# Shaping a helical minibinder against a bacterial DUF4160 protein

The target, a bacterial DUF4160 domain-containing protein: MPELFREGGLRYFFYANEGSPREPVHVHVRRGREEAKFWLRPLVSLSYNDGLSARELREAGQVVLRERERIERAWNDFFA

The starting binder, 86 residues long: QAVDIDDLAEFIEVNVLLALEAIETSDDPEMRRIIREYRRKLAELLPEVLEARRKSRRERRRAAREYQAETQEIEEEVTEAIEEAQ

This is the structural model for those sequences.
Amino acid sequence: MPELFREGGLRYFFYANEGSPREPVHVHVRRGREEAKFWLRPLVSLSYNDGLSARELREAGQVVLRERERIERAWNDFFA
Amino acid sequence: QAVDIDDLAEFIEVNVLLALEAIETSDDPEMRRIIREYRRKLAELLPEVLEARRKSRRERRRAAREYQAETQEIEEEVTEAIEEAQ
Repeated sequence: MPELFREGGLRYFFYANEGSPREPVHVHVRRGREEAKFWLRPLVSLSYNDGLSARELREAGQVVLRERERIERAWNDFFA
Repeated sequence: QAVDIDDLAEFIEVNVLLALEAIETSDDPEMRRIIREYRRKLAELLPEVLEARRKSRRERRRAAREYQAETQEIEEEVTEAIEEAQ
């Protein structure tokens, strides 16, 4: 499970074998057992949330938006 | 897949905020216009979604499916607009 980085107590990562490698680019965010998923295209947007607070979701989304190009590059390198 | 009306409200609130930040960081006037329209349409749904929370469990599920379909249409519309503007 490749971890891209950590920020603010949250881990940002991909699942190596999640569903299909043909899913649109996305990133998972985790704290303990709680997890959310954000799409990166065409805009950064929340896909689902399982347990992160409203504050954590807003912060995670802002991080994903700021780091969008980095995350997308890592996705392309990993799943190419 | 069952969509909870509360989850949909959360989805809209987060995505309205992210759209605002994308507008503020974009250097492209056409992209900003497209994203503003997307944000406006999502933001217009939020009061309706919150009102739907007062319905019975069965009616809440129906409302959630209907509003989820509207958000999906809005997302498809912004996707097409962004692809055309490229």

The target offers a loop (Pro42 to Val44), a strand (Ser45 to Asp50), nearby Phe38, and a helix bearing Ala54, Leu57, Arg58, Gly61 and Leu65. The binder lays its first helix across the strand and helix, while its second and third helices meet the loop.

All structures and binding effects here are computed, not measured. Each mutant is made from, and compared with, the baseline: the best design so far. Residues belong to the binder unless labelled as the target's.

## Facing the target's helix

Problem: What does V14F, in the first helix, do?

Solution: The mutant is predicted to bind much more weakly. Val14 rests on target Leu46 and Leu57. Phenylalanine also reaches target Phe38 and Arg58, but Glu10 loses target Leu57. The rigid ring may displace its neighbours in this setting.

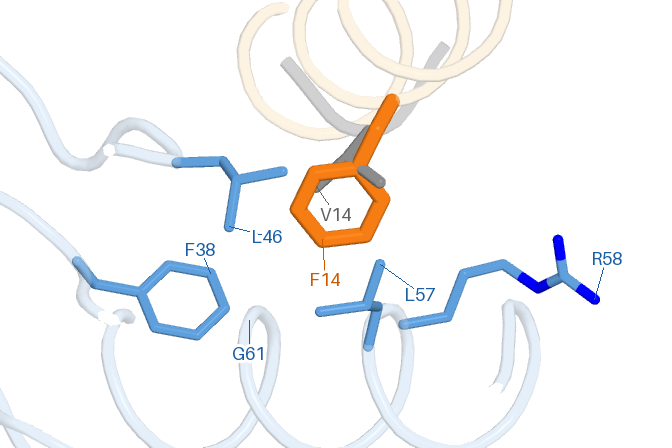
V14F beside target Phe38, Leu46, Leu57 and Arg58, with the old side chain gray, the new one orange and the target blue. Here and below, any dashes link polar atoms that lie close in one sampled model; the text follows the consensus of the predictions, so the two can differ.

Problem: What about L17F, one turn further along?

Solution: The predicted effect is positive, and this becomes the baseline. Leu17 meets only target Arg58, whereas Phe17 also covers target Gln62. The broad ring plausibly shelters these long side chains well enough to offset Glu21's lost hydrogen bond to target Gln62.

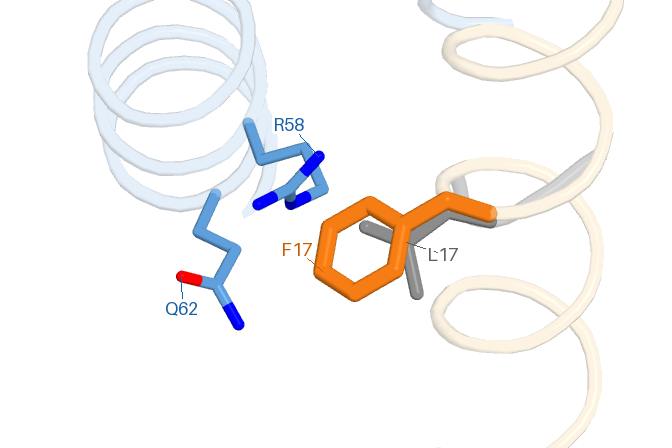
L17F with target Arg58 and Gln62.

Problem: How does V3M/F11T/V14L/R53Q fare?

Solution: It is predicted to bind more tightly, and all four mutations carry forward. Leu14 adds target Phe38 and Arg58 to valine's contacts, perhaps fitting more easily than a ring. The smaller Thr11 still meets target Leu46, while positions 3 and 53 make no lasting contact. No single mutation can be credited.

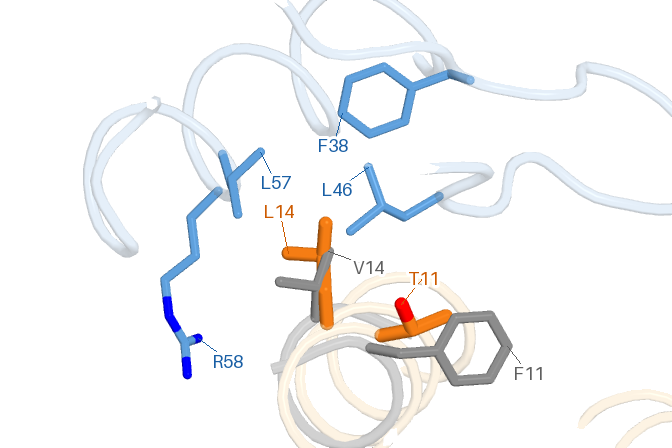
V14L and F11T with target Phe38, Leu46, Leu57 and Arg58.

Problem: Does reversing a first-helix charge with E21R matter?

Solution: Predicted binding is about the same, so the baseline stays. Glu21 lies against target Leu65, whereas arginine hydrogen-bonds to target Gln62. One peripheral contact seems to be worth about as much as the other.

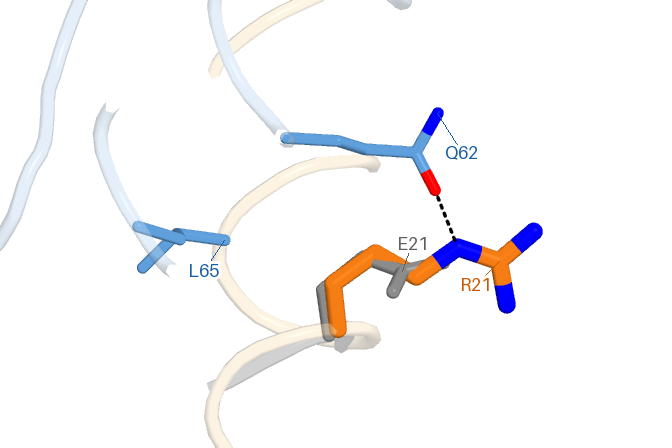
E21R with target Gln62 and Leu65.

## Around the hydrophobic patch

Problem: What follows from E10I/E21V/I35Y/Y38I, spanning the first two helices?

Solution: Much weaker binding is predicted. Ile10 cannot make glutamate's hydrogen bond to target Asn49 and only grazes target Leu57. Val21 keeps target Leu65, and positions 35 and 38 keep target Leu43, but Leu18 loses target Phe38 and Ile82 loses target Leu43. The lost polar anchor is one possible cause.

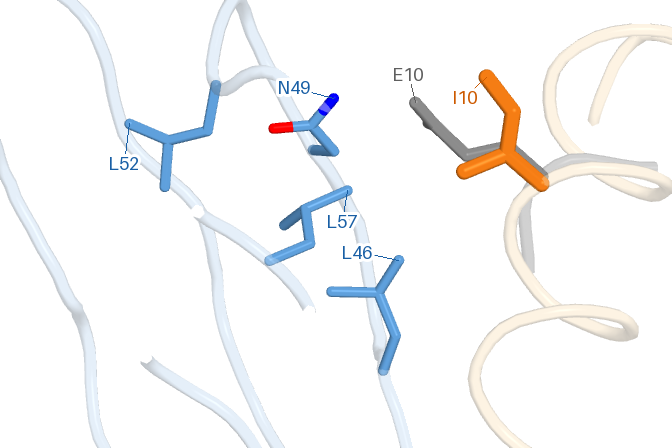
E10I with target Leu46, Asn49, Leu52 and Leu57.

Problem: Where does F17N/L18Q/A22F/V78A lead?

Solution: The predicted effect is strongly negative. Asn17 abandons target Arg58 and Gln62. Leu18 sat against target Phe38, Val44 and Gly61, but glutamine makes only glancing contacts. Phe22 reaches target Leu43, Ala78 loses its light touch on the target loop, and the binder shifts. Polar amides probably suit this greasy surface poorly.

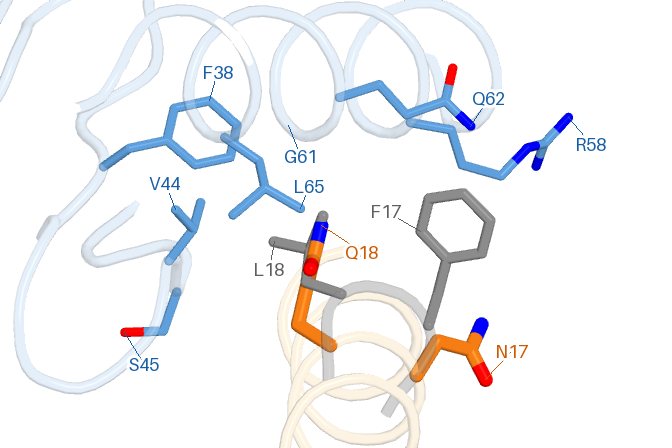
L18Q and F17N with target Phe38, Val44, Arg58, Gly61 and Gln62.

Problem: And L14F/F17R/A22L/T79F, in the first and third helices?

Solution: Little change is predicted, and the baseline stands. Phe14 keeps leucine's four partners, and Phe79 stays on target Pro42. Arg17 loses the ring's contacts, while Leu22 settles against target Leu43 and Leu65. Gains may balance losses, and phenylalanine at 14 appears tolerable in this company.

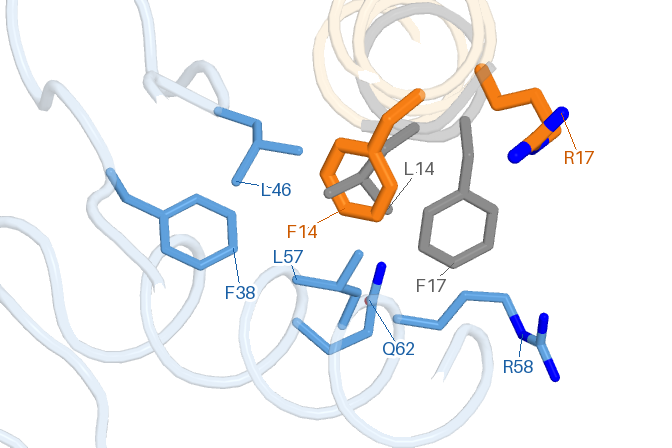
L14F and F17R with target Phe38, Leu46, Leu57, Arg58 and Gln62.

## Near the target's Asn49

Problem: What happens when E10D shortens a first-helix side chain by one carbon?

Solution: The mutant is predicted to bind more weakly. Glu10 hydrogen-bonds to target Asn49 and leans on target Leu57. Aspartate keeps the charge but apparently lacks the reach, and finds no stable partner.

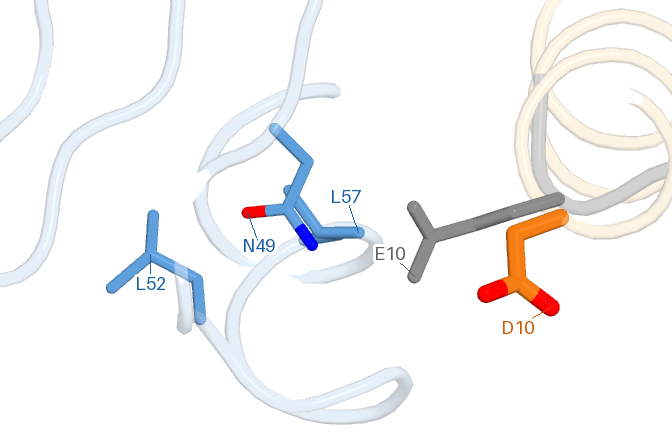
E10D with target Asn49, Leu52 and Leu57.

Problem: How does E10D/F17L/K55G/T71F compare?

Solution: Tighter binding is predicted, making this the new baseline. Asp10 now meets target Ala54, and Leu17 keeps target Arg58 while giving up target Gln62. Gly55, in a loop, makes no contact, and Phe71, in the third helix, newly brushes target Leu46 and Ser47. Meanwhile, Gln1 and Met3 settle on target Tyr48, with Met3 also reaching target Asn49. This added N-terminal contact may explain the gain, though its cause is not isolated.

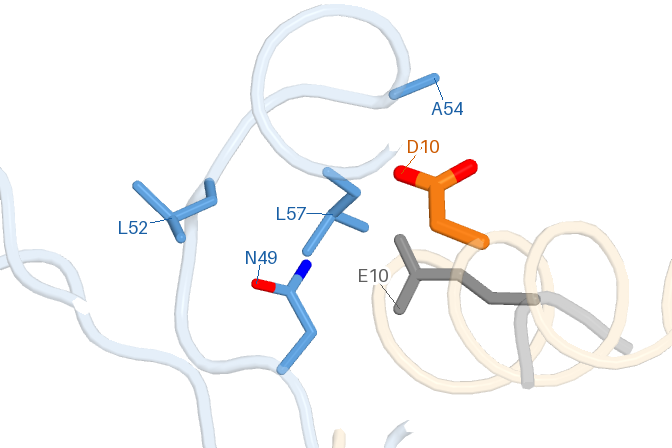
E10D with target Asn49, Ala54 and Leu57.

Problem: What does restoring glutamate with D10E do now?

Solution: Its predicted effect is strongly negative. Glu10 leaves target Ala54 and recovers target Asn49 and Leu57, but Gln1 and Met3 lose their contacts. Glutamate may compete with the N-terminus for this region, so the preferred length at 10 depends on the rest of the binder.

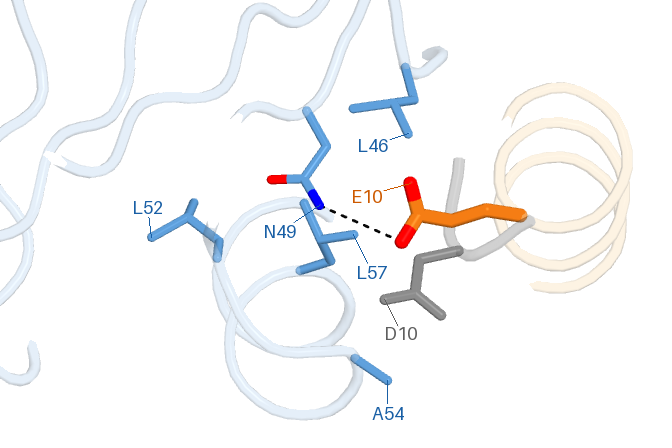
D10E with target Asn49, Ala54 and Leu57.

## Along the target's strand and adjoining surface

Problem: What comes of Q1K/D7L/L14M/I82T?

Solution: This mutant is predicted to bind far more weakly. Lys1 gains a salt bridge to target Asp50, but Leu7, in the first helix, forfeits aspartate's hydrogen bonds to target Asn49 and the target Gly51 backbone. Met14 loses target Phe38, and Thr82 loses target Leu43. The salt bridge seemingly cannot repay these losses.

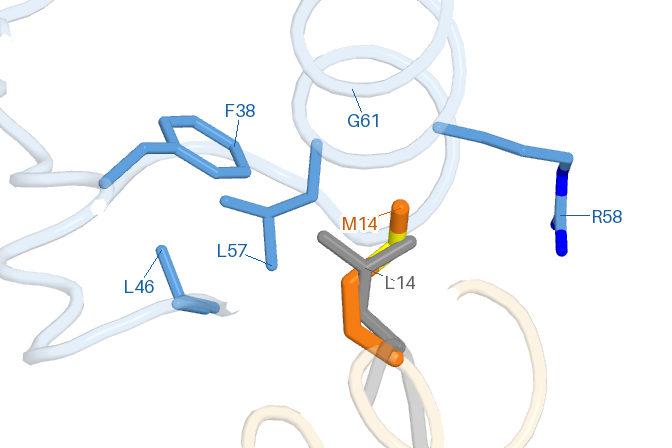
L14M with target Phe38, Leu46, Leu57 and Arg58.

Problem: How does L14A/P47R/R54K/E75L, touching all three helices, perform?

Solution: The predicted effect is roughly neutral, so nothing carries forward. Ala14 retains only faint contact with target Leu46 and Leu57, and Leu75 trades a hydrogen bond to target Ser45 for light nonpolar contacts. Positions 47 and 54 stay clear of the target. Gln72 gains a hydrogen bond to the target Ser47 backbone, but the contacts do not fully explain this tolerance.

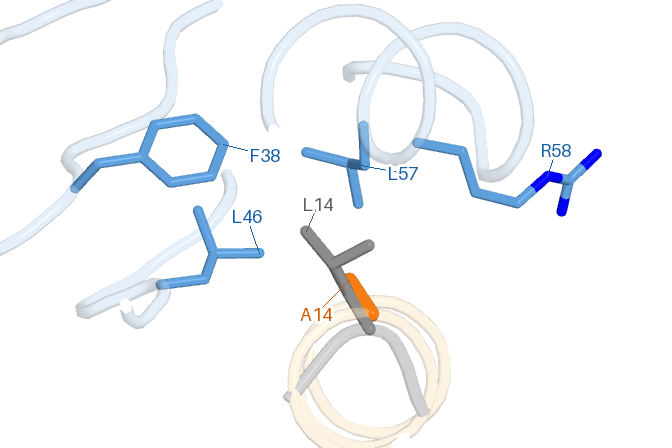
L14A with target Phe38, Leu46, Leu57 and Arg58.

Problem: What if D10E/T11F/L14V/G55K returns four positions to their starting residues?

Solution: Binding is predicted to weaken sharply. Phe11 spreads from target Leu46 onto target Ser47 and Tyr48, Val14 loses target Phe38 and Arg58, and Lys55 makes no contact. Glu10 again bonds to target Asn49 while the N-terminal contacts vanish. D10E alone does similar damage, so the others need not be responsible.

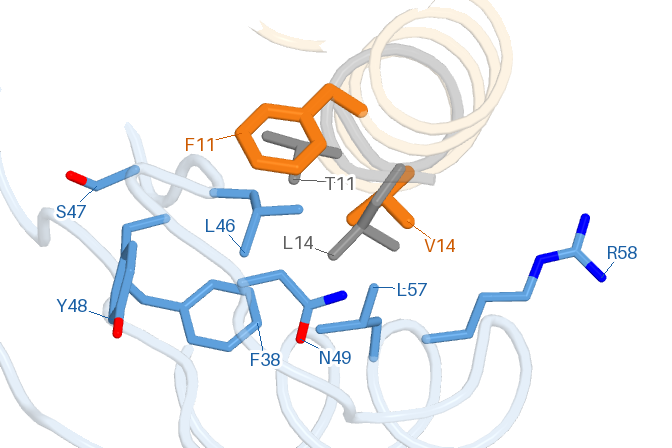
T11F and L14V with target Phe38, Leu46, Tyr48 and Leu57.

Problem: Does removing a charge with D7N change anything?

Solution: Predicted binding holds steady, as does the baseline. Asparagine keeps the hydrogen bonds to target Asn49 and Gly51 and removes a like charge near target Asp50. Gln1 gains a hydrogen bond to that aspartate, while Met3 loses target Asn49. Hydrogen bonding seems more relevant than charge here.

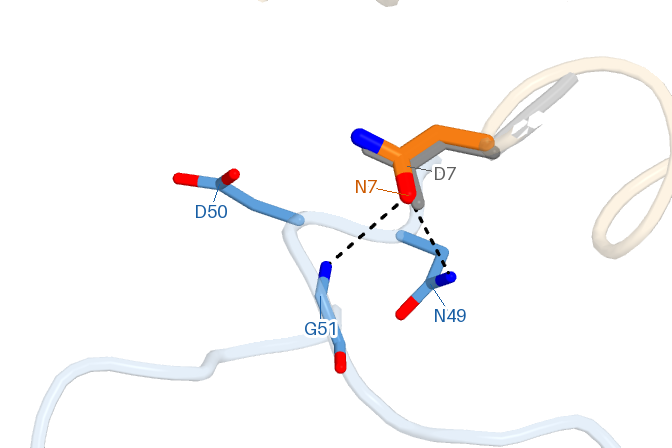
D7N with target Asn49, Asp50 and Gly51.

Problem: What is the effect of L14Y/L17N/E21I/I35V?

Solution: It is strongly negative in the prediction. Tyr14 keeps leucine's partners, reaches target Gly61 and hydrogen-bonds to the target Leu57 backbone. Asn17 loses target Arg58, while Ile21 and Val35 keep target Leu65 and Leu43, respectively. A cramped tyrosine or the lost contact at 17 could contribute.

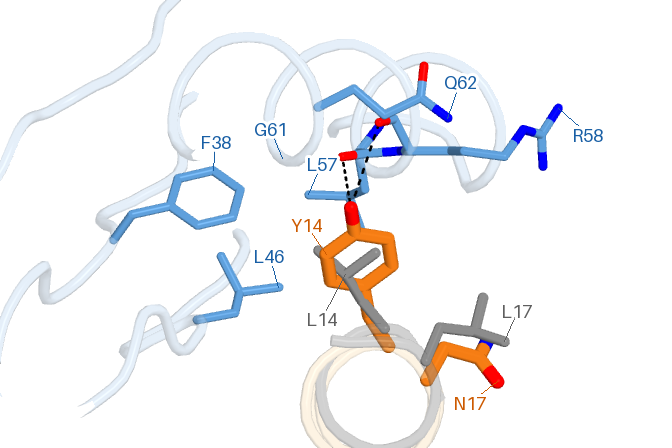
L14Y and L17N with target Phe38, Leu57, Arg58 and Gly61.

Problem: And of D7H/L14E/E21R/V78Y?

Solution: The mutant is predicted to bind much more weakly. Glu14 forms a salt bridge with target Arg58, but loses target Phe38 and puts a charge beside two target leucines, which is probably costly. His7 lacks aspartate's hydrogen bonds, and Arg21 stays on target Leu65. Tyr78 leans on target Pro42 and Leu43, while Glu75 loses its hydrogen bond and Ile82 loses target Leu43.

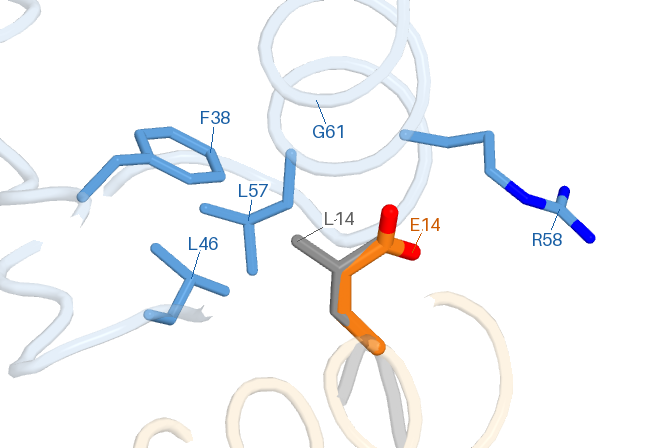
L14E with target Phe38, Leu46, Leu57 and Arg58.

## Beside the target's Leu65 and Leu46

Problem: How does the shortening mutation E21D fare?

Solution: No clear change in binding is predicted, and the baseline is kept. Aspartate only skims target Leu65, where glutamate made fuller contact, and Met3 loses target Asn49. Like E21R, this suggests that position 21 contributes little.

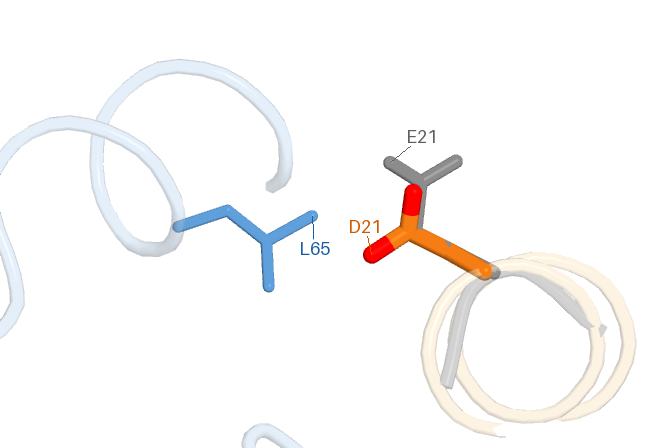
E21D with target Leu65.

Problem: What about lengthening a first-helix amide with N15Q?

Solution: The predicted effect is large and negative. Asn15 nestles against target Ser45 and Leu46 and hydrogen-bonds to the latter's backbone. Glutamine keeps that bond and adds one to the target Val44 backbone, but no longer lies against target Leu46. Gln1 and Met3 also detach, suggesting that the extra carbon changes how the helix sits.

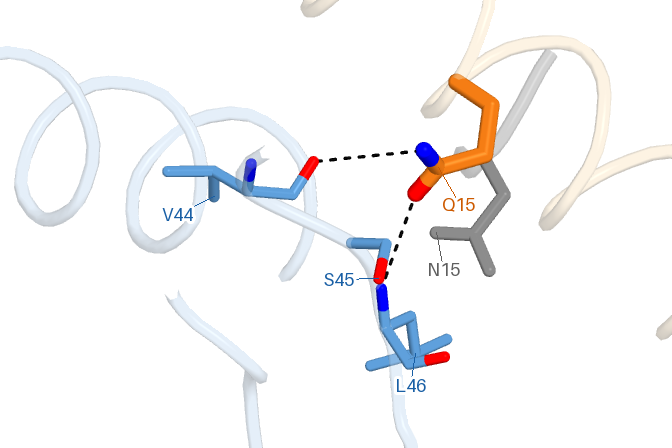
N15Q with target Val44, Ser45 and Leu46.

## The whole interface

The best design is the baseline established by E10D/F17L/K55G/T71F. Relative to the start it carries V3M/E10D/F11T/V14L/R53Q/K55G/T71F, and it is predicted to bind much more tightly, with a confidently modelled interface.

Its sequence: QAMDIDDLADTIELNVLLALEAIETSDDPEMRRIIREYRRKLAELLPEVLEAQRGSRRERRRAAREYQAEFQEIEEEVTEAIEEAQ

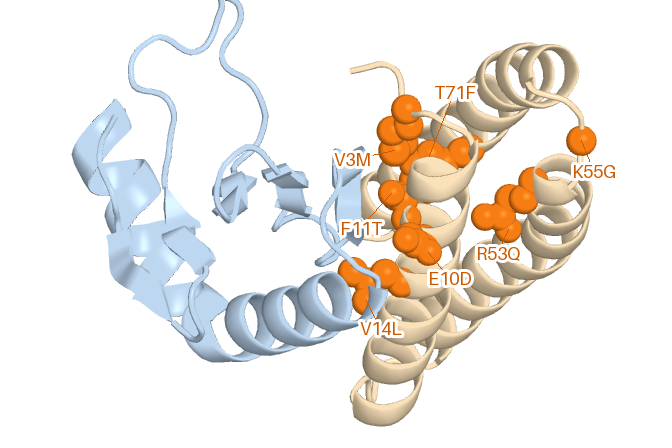
The final complex, with the target pale blue, the binder pale orange and side chains that differ from the start as orange spheres.

The predictions favor a nonpolar centre. Leu14 covers target Phe38, Leu46, Leu57 and Arg58, although alanine and phenylalanine are tolerated in particular combinations. Leucine or phenylalanine at 17 meets target Arg58, and Leu18 lies by target Val44 and Leu65. Ile35, Tyr38, Thr79 and Ile82 enclose the target's Pro42 and Leu43.

Around that centre, they favor short polar side chains: Asn15 against the target strand's backbone, aspartate or asparagine at 7, and Asp10 once Gln1 and Met3 rest on target Tyr48. Position 21 accepts either charge.

They argue against lengthening Asp10 or Asn15 in this design. With less certainty, since these mutations come in groups, they also disfavor removing the hydrogen bonds at 7, placing glutamate or tyrosine at 14, and using polar amides at 17 or 18. An added hydrogen bond or salt bridge is no reason to expect tighter binding if the surrounding contacts suffer.